Fitting a minibinder to a DUF222 protein

A histidine sits in a short loop between two helices of a DUF222 domain-containing protein from Gordonia polyisoprenivorans. With nearby glutamates and a strip of hydrophobic side chains, it forms the target site for a 76-residue minibinder. All structures and outcomes here come from computation, not experiment.

Target sequence: MADVDGGGDASAAADMLGLYAQLHGLLDRIAAASPHVLSDTDLVTVTEEHERATRRMESVSQPALIEVENRGVYRKLGFQNISGFLSRRLRITDTFRRKRRLQALGQFTTPSGTRLSPSAPTLADGVADGVLGPDHVHAVLDVLGKIPVALPAEVHTAAEQTLGRLAREHTPAELGIRPRCRPGRGGGRGPTRYTHHRATPA

Starting binder: DREKLKKLLKELDIEKDKLEKLVDKYIEKQKKKSKSKKNKKTDKEIDKPGESLRKFFRKFFKRLEKIYKKELEEEE

Here is the predicted structure of the unmutated complex.
């Protein structure tokens, strides 16, 4: 670096990478915090905020993935398509479902540079708010897929609005095409049942 | 909460009614178009996509309604 006092130009890349570094710093601080000192009310709130943050992370991830696709950056990395990038570089197992959400929730641009609304804008808002997770999105998209393509756009739009709003108050299982009704007797969710060999303490 | 469940039932009815009315409007519009043409289709052929959708949504919303009503009964 020739004769710069370390005041090299801050690029947009440096700004975005800096934000992710701060995010990881916050995650380190959260990991070091002790939940056993929380009241029951605060403990519940923390678990809810974790789920909310997880869901919001998918929403903020979308513009970069769309840019990878738009530029064809995956080709420079040796992948034939975005699915190869998602599976091999990002190690995402269910690339079909991830692409489905990207296409429904993402804001793609026209060749003239106009940013388009998401094709499922009510769902996109719910994910951005952290209220809807991936399984909510897939359940609603499956229901929307039952609408015959020949019906007018008003029907498709009204259904997306209605189902997207309703999804905020339902589990993904309740929204599915093959519904799973929850009777009241399942109130306490059983833990995952598995057998593992524990180290015997002293 | 009992009040939240009552509010959700009200909103479910409103949203169901909006969507069903929109589907019904489309079916009625297609029937009027078929009547004014010389080559009429049967009502069954014209209505089939809309009728299937109406039946699906009626079942879907009734299922959600049952969930809320069952939870209200348990709240006593």
């Amino acid at each position: 670096m020739a004769d710069v006092d370390g005041g090299g130009d801050a690029s947009a890349a440096a700004d975005m990478l800096g934000l992710y570094a701060q995010l990881h710093g916050l995650l380190d601080r959260i990991a070091a915090a002790s939940p056993h000192v929380l009241s029951d009310t605060d403990l519940v709130t923390v678990t809810e905020e974790h789920e909310r943050a997880t869901r919001r992370m998918e929403s903020v991830s979308q513009p970069a993935l769309i840019e990878v696709e738009n530029r064809g950056v995956y080709r420079k990395l040796g992948f034939q398509n975005i699915s190869g990038f998602l599976s091999r570089r990002l190690r995402i197992t269910d690339t079909f479902r991830r692409k489905r959400r990207l296409q429904a929730l993402g804001q793609f641009t026209t060749p003239s540079g106009t940013r388009l609304s998401p094709s499922a804008p009510t769902l996109a808002d719910g994910v951005a708010d952290g209220v809807l997770g991936p399984d909510h999105v897939h359940a609603v998209l499956d229901v929307l897929g039952k609408i015959p393509v020949a019906l007018p756009a008003e029907v498709h739009t009204a259904a997306e609005q209605t189902l997207g709003r309703l999804a905020r108050e339902h589990t993904p299982a309740e929204l599915g095409i093959r519904p799973r009704c929850r009777p009241g007797r399942g109130g306490g969710r059983g833990p995952t049942r598995y057998t593992h060999h524990r180290a015997t303490p002293a | 909460d009992r009040e939240k469940l009552k509010k959700l039932l009200k909103e479910l009815d409103i949203e169901k009614d909006k969507l069903e009315k929109l589907v019904d409007k489309y079916i009625e519009k297609q029937k009027k178009k078929s009547k004014s043409k010389k080559n009429k289709k049967t009502d069954k052929e014209i209505d089939k996509p809309g009728e299937s959708l109406r039946k699906f949504f009626r079942k879907f919303f009734k299922r959600l309604e049952k969930i809320y009503k069952k939870e209200l009964e348990e709240e006593e």

The binder's first helix lays L12, L19 and Y26 against target L166, A159 and L151, respectively. Its second sets L53 and F57 on target I147, with F56, F60 and F61 along the strip and Y68 hydrogen-bonded to the histidine, H170. Each candidate mutates the best design so far and is compared with it.

Is the binder predicted to bind better with Y26→R/R63→K?

Result: No, worse. Y26 originally rests on target L151 and P152, while R63 hydrogen-bonds to the target backbone at E174 and G176. The candidate cannot be placed reliably, so its new contacts are unknown.

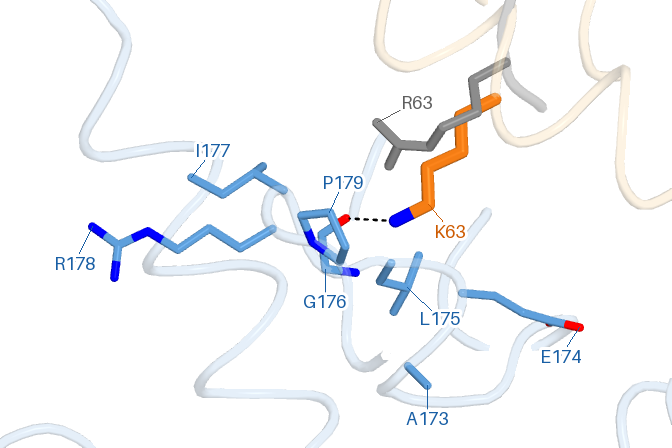
R63→K near target E174, G176 and P179, with the old side chain gray, the new one orange and target residues blue. The close-ups each come from a single predicted structure, whose polar contacts are dashed; the text follows the consensus of the predictions, so the two can differ.

If the binder acquires Y26→L/F57→M/E74→D, which way does predicted binding move?

Result: Downward, most likely. The rings covering target L151, P152 and I147 become nonaromatic chains that may fit less well, though no dependable structure confirms this. Binder E74 has no steady contact to lose.

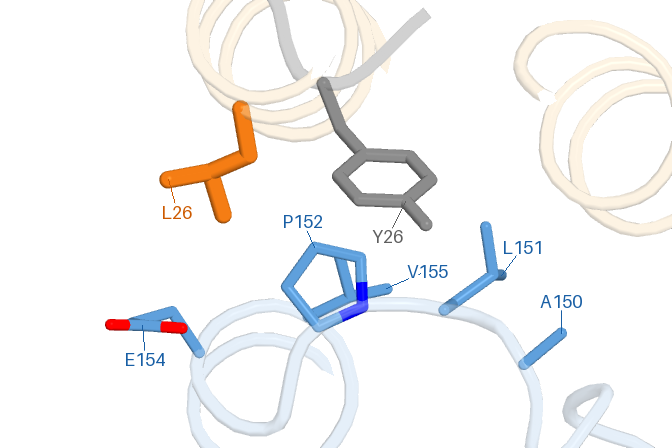
Y26→L beside target L151 and P152.

What is the verdict on E15→D/L53→E/F61→W: tighter, looser or the same?

Result: Much looser, by prediction. The pose is uncertain, but each mutation is suspect. Aspartate may fall short of E15's hydrogen bond to target T162, glutamate brings charge to hydrophobic target I147, and tryptophan may crowd target T162 and L166.

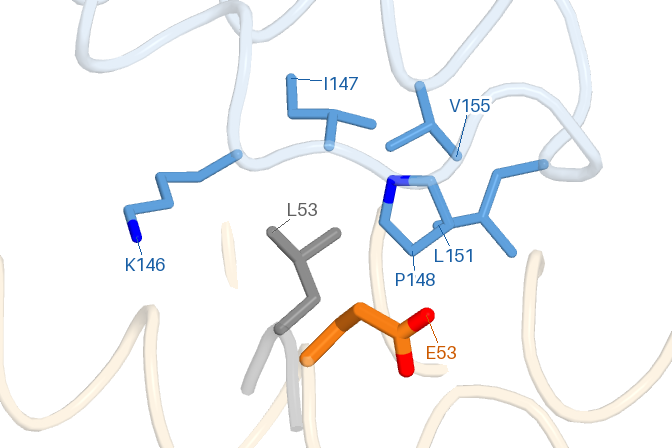
L53→E laid onto the earlier design's pose, near target I147, P148 and L151.

Does L53→N/F57→L improve modelled binding?

Result: No, it is far worse. Both original residues lean on target I147. A polar amide and a smaller hydrophobe may cover it poorly, although the model settles on no clear arrangement.

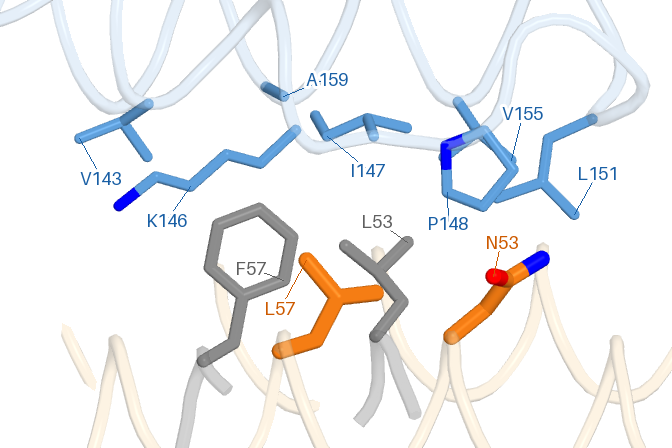
L53→N/F57→L around target I147 and V155.

Where would V23→W/F56→Q send predicted binding?

Result: Sharply downward. V23 only grazes target V155, while F56 lies against target V143 and K146. Without a trustworthy pose, crowding by tryptophan and loss of the phenyl ring both remain plausible causes.

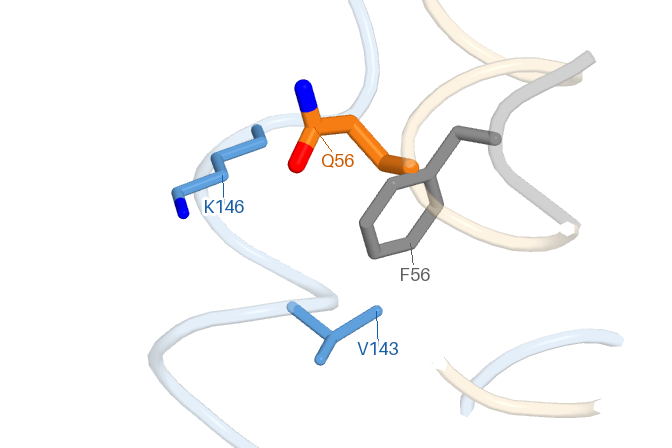
F56→Q beside target V143 and K146.

Is binding tighter, looser or unchanged with T42→G/P49→K/F60→L?

Result: Looser, the model predicts. T42 sits in a binder loop without a steady partner, but P49 meets target P148, and F60 meets target L163 and L175. Disturbing that packing may be the cost, though the new geometry is unresolved.

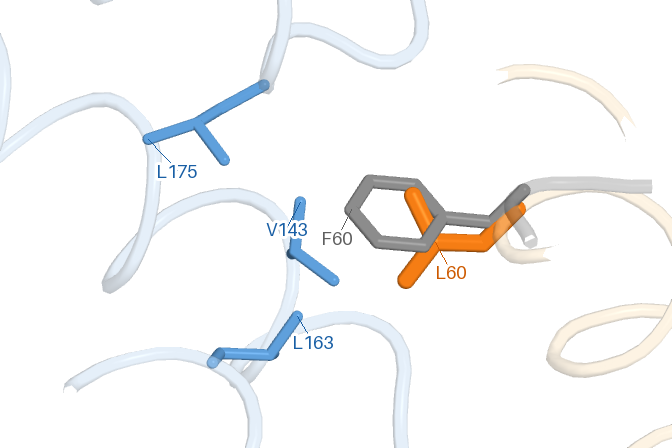
F60→L among target V143, L163 and L175.

Is the binder expected to bind better with L53→T/E75→L?

Result: Yes, far better. Where L53 presses on target I147, the smaller threonine just brushes I147, P148 and L151. Binder position 75 makes no lasting contact before or after. Less bulk may let the helix settle, but the contacts do not establish why the pair helps. Both mutations carry forward.

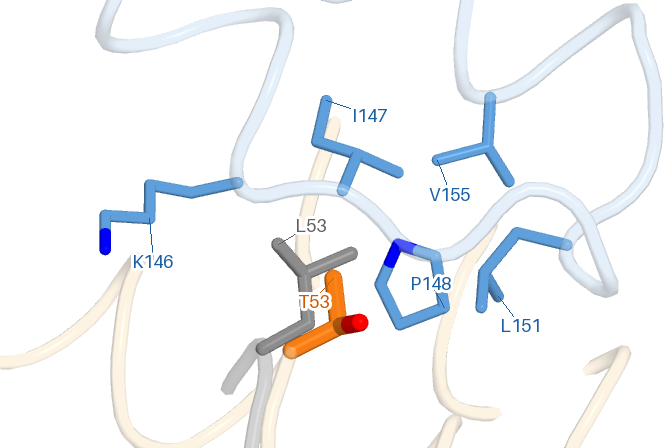
L53→T near target I147, P148 and L151.

Suppose the best design so far gains K16→N/E71→K: which way does binding go?

Result: Steeply downward, in the prediction. Yet K71 replaces a like-charge pairing with a salt bridge to target E174, and binder Y26 and P49 gain contacts with target A150 and L151. These contacts do not explain the loss. Position 16 has no steady partner either way, but asparagine is a poor helix former and may destabilize the binder.

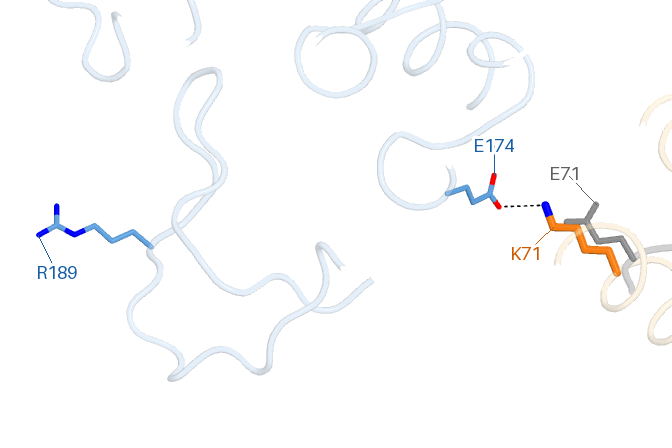
E71→K with target E174 and R189.

Tighter, looser or the same with K18→R/F56→Y/K70→R?

Result: About the same predicted binding. K18 sits near the positive target R165, whereas R18 lies on target A158 and hydrogen-bonds to Q161. Y56 keeps the old ring's contacts and adds target I177, while position 70 stays uninvolved. Binder F60 loses target V143, perhaps offsetting the gains. The mutations are set aside.

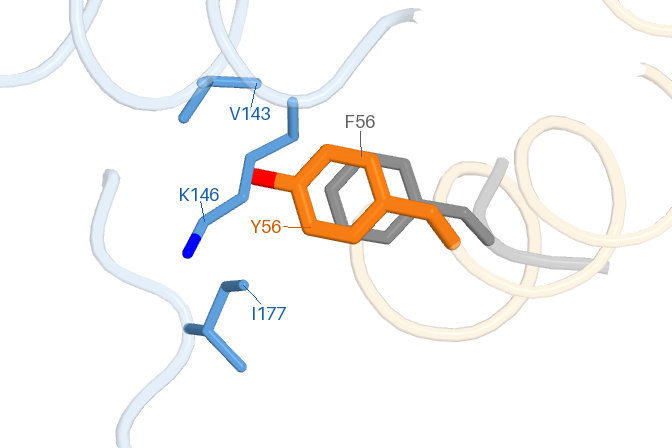
F56→Y beside target V143, K146 and I177.

Does K18→V/F57→A/F60→L give better computed binding?

Result: No, far worse. Valine removes a like charge near target R165, but the other mutations strip rings from target I147, V143, L163 and L175. Lost hydrophobic coverage is a likely cause, though no reliable pose emerges.

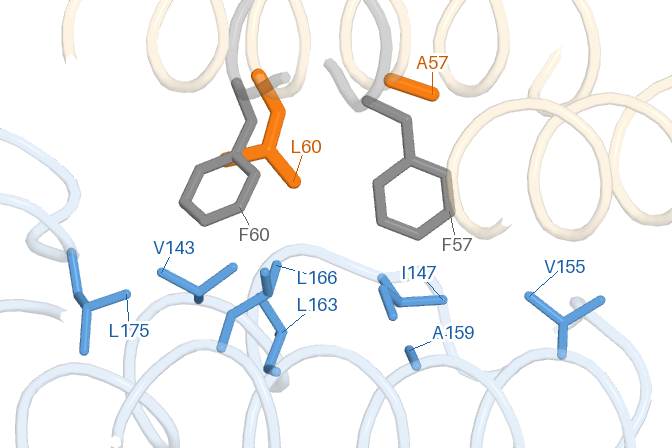
F57→A/F60→L laid onto the earlier design's pose, near target V143, I147, L163 and L175.

In which direction would K18→R/L64→M move predicted binding?

Result: Upward, most likely. R18 again reaches target A158 and Q161, despite remaining near R165. Flexible M64 keeps leucine's contact with target H170, and binder F60 gains target L166. The added packing and hydrogen bond may together explain the improvement. Both mutations stay.

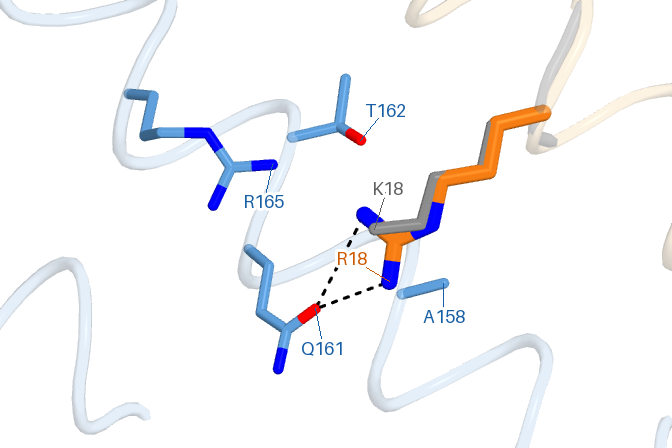
K18→R near target A158, Q161 and R165.

What is the call on T42→G/R54→L/E71→K: tighter, looser or the same?

Result: Tighter, as modelled. K71 again turns repulsion from target E174 into a salt bridge, although binder F56 loses touch with target I177. Positions 42 and 54 have no steady target partners before or after. All three mutations are kept, and their success casts more suspicion on K16→N in the earlier pairing.

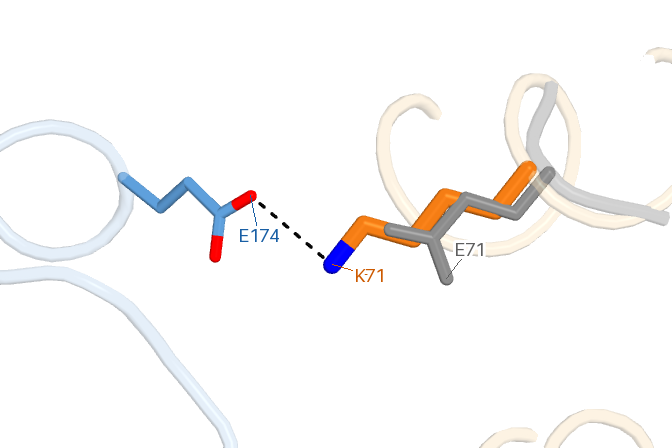
E71→K beside target E174.

Does the binder bind better with K16→N/F60→L/M64→L?

Result: No, it is predicted to bind worse. F60 nestles against target V143, L163 and L166, and M64 against target L166 and H170. Both leucines merely skim the surface, suggesting thinner packing. N16 still makes no steady contact but may weaken its helix.

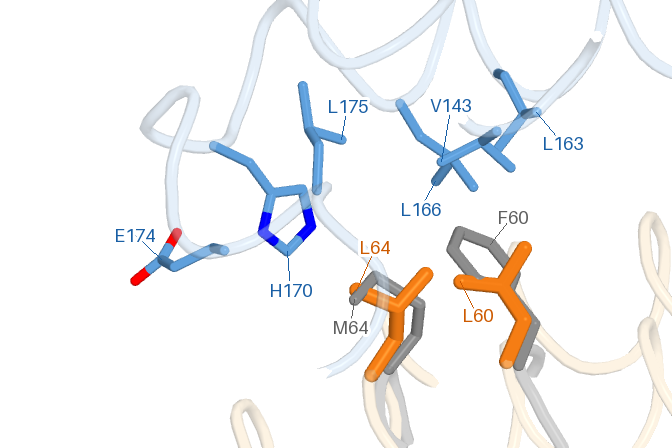
F60→L/M64→L near target V143, L163, L166 and H170.

If the best design so far takes on R63→K/M64→L, where does predicted binding go?

Result: Probably nowhere; it stays flat. Lysine keeps arginine's hydrogen bonds to the target backbone at E174 and G176, but not L175, and L64 only brushes target L166 and H170. Binder F60 trades target L166 for L175, and binder R18 loses its bond to target Q161. These shifts appear tolerable, but neither mutation is adopted.

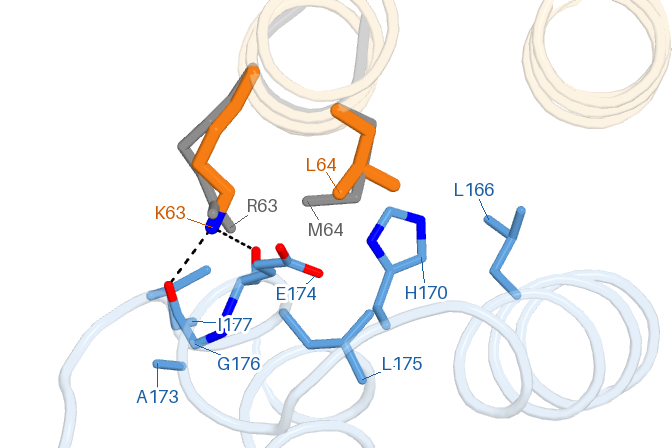
R63→K/M64→L near target H170, E174, L175 and G176.

Does Y26→A/F56→Y/F60→L leave binding tighter, looser or the same?

Result: Much looser, by computation. A26 keeps target P152 but loses L151, and L60 makes only glancing contacts. Y56 adds target I177, and other packing shifts, while binder K71 loses its salt bridge and R63 its bond to target L175. Shrinking two aromatic side chains probably outweighs any gains.

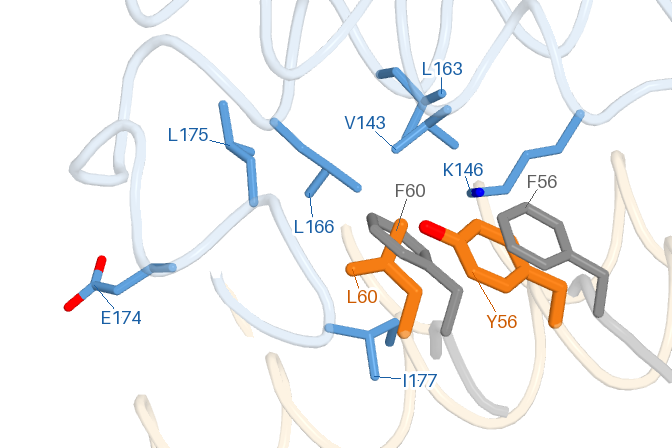
F56→Y/F60→L among target V143, K146, L163 and I177.

The best design overall carries K18→R/T42→G/L53→T/R54→L/L64→M/E71→K/E75→L. Its interface is confidently modelled, and it is predicted to bind far better than the start.

Final binder: DREKLKKLLKELDIEKDRLEKLVDKYIEKQKKKSKSKKNKKGDKEIDKPGESTLKFFRKFFKRMEKIYKKKLEELE

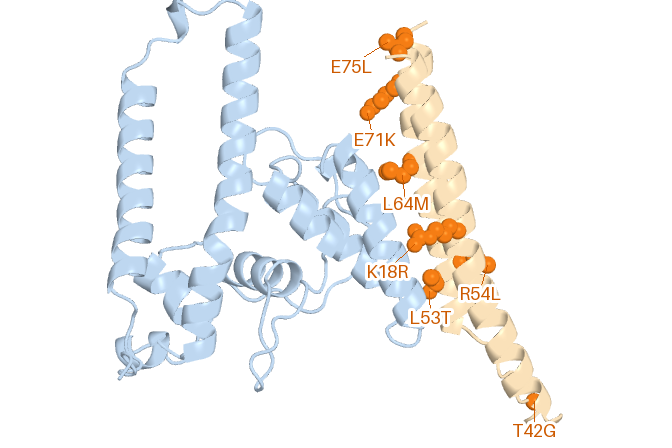
The final complex, with the target pale blue, the binder pale orange and side chains that differ from the start as orange spheres.

The predictions favor aromatic coverage of this target's hydrophobic strip: binder Y26 on target L151 and P152, F56 on V143 and K146, F57 on I147 and V155, and F60 on V143, L163 and L166. Every candidate that gives up one of these rings fares worse, though always alongside other mutations. At binder position 53, small threonine appears to suit the site, whereas glutamate and asparagine occur only in much poorer candidates.

Around that core, the favored design pairs binder K4, E15 and K71 with the opposite charges of target E169, R165 and E174. Long hydrogen-bond donors at binder positions 18 and 63 reach target Q161 and the backbone around E174, while binder M64 and Y68 sit against the histidine. The predictions argue against shrinking the rings, especially F60, and suggest avoiding asparagine at binder position 16, even though it has no steady contact with the target.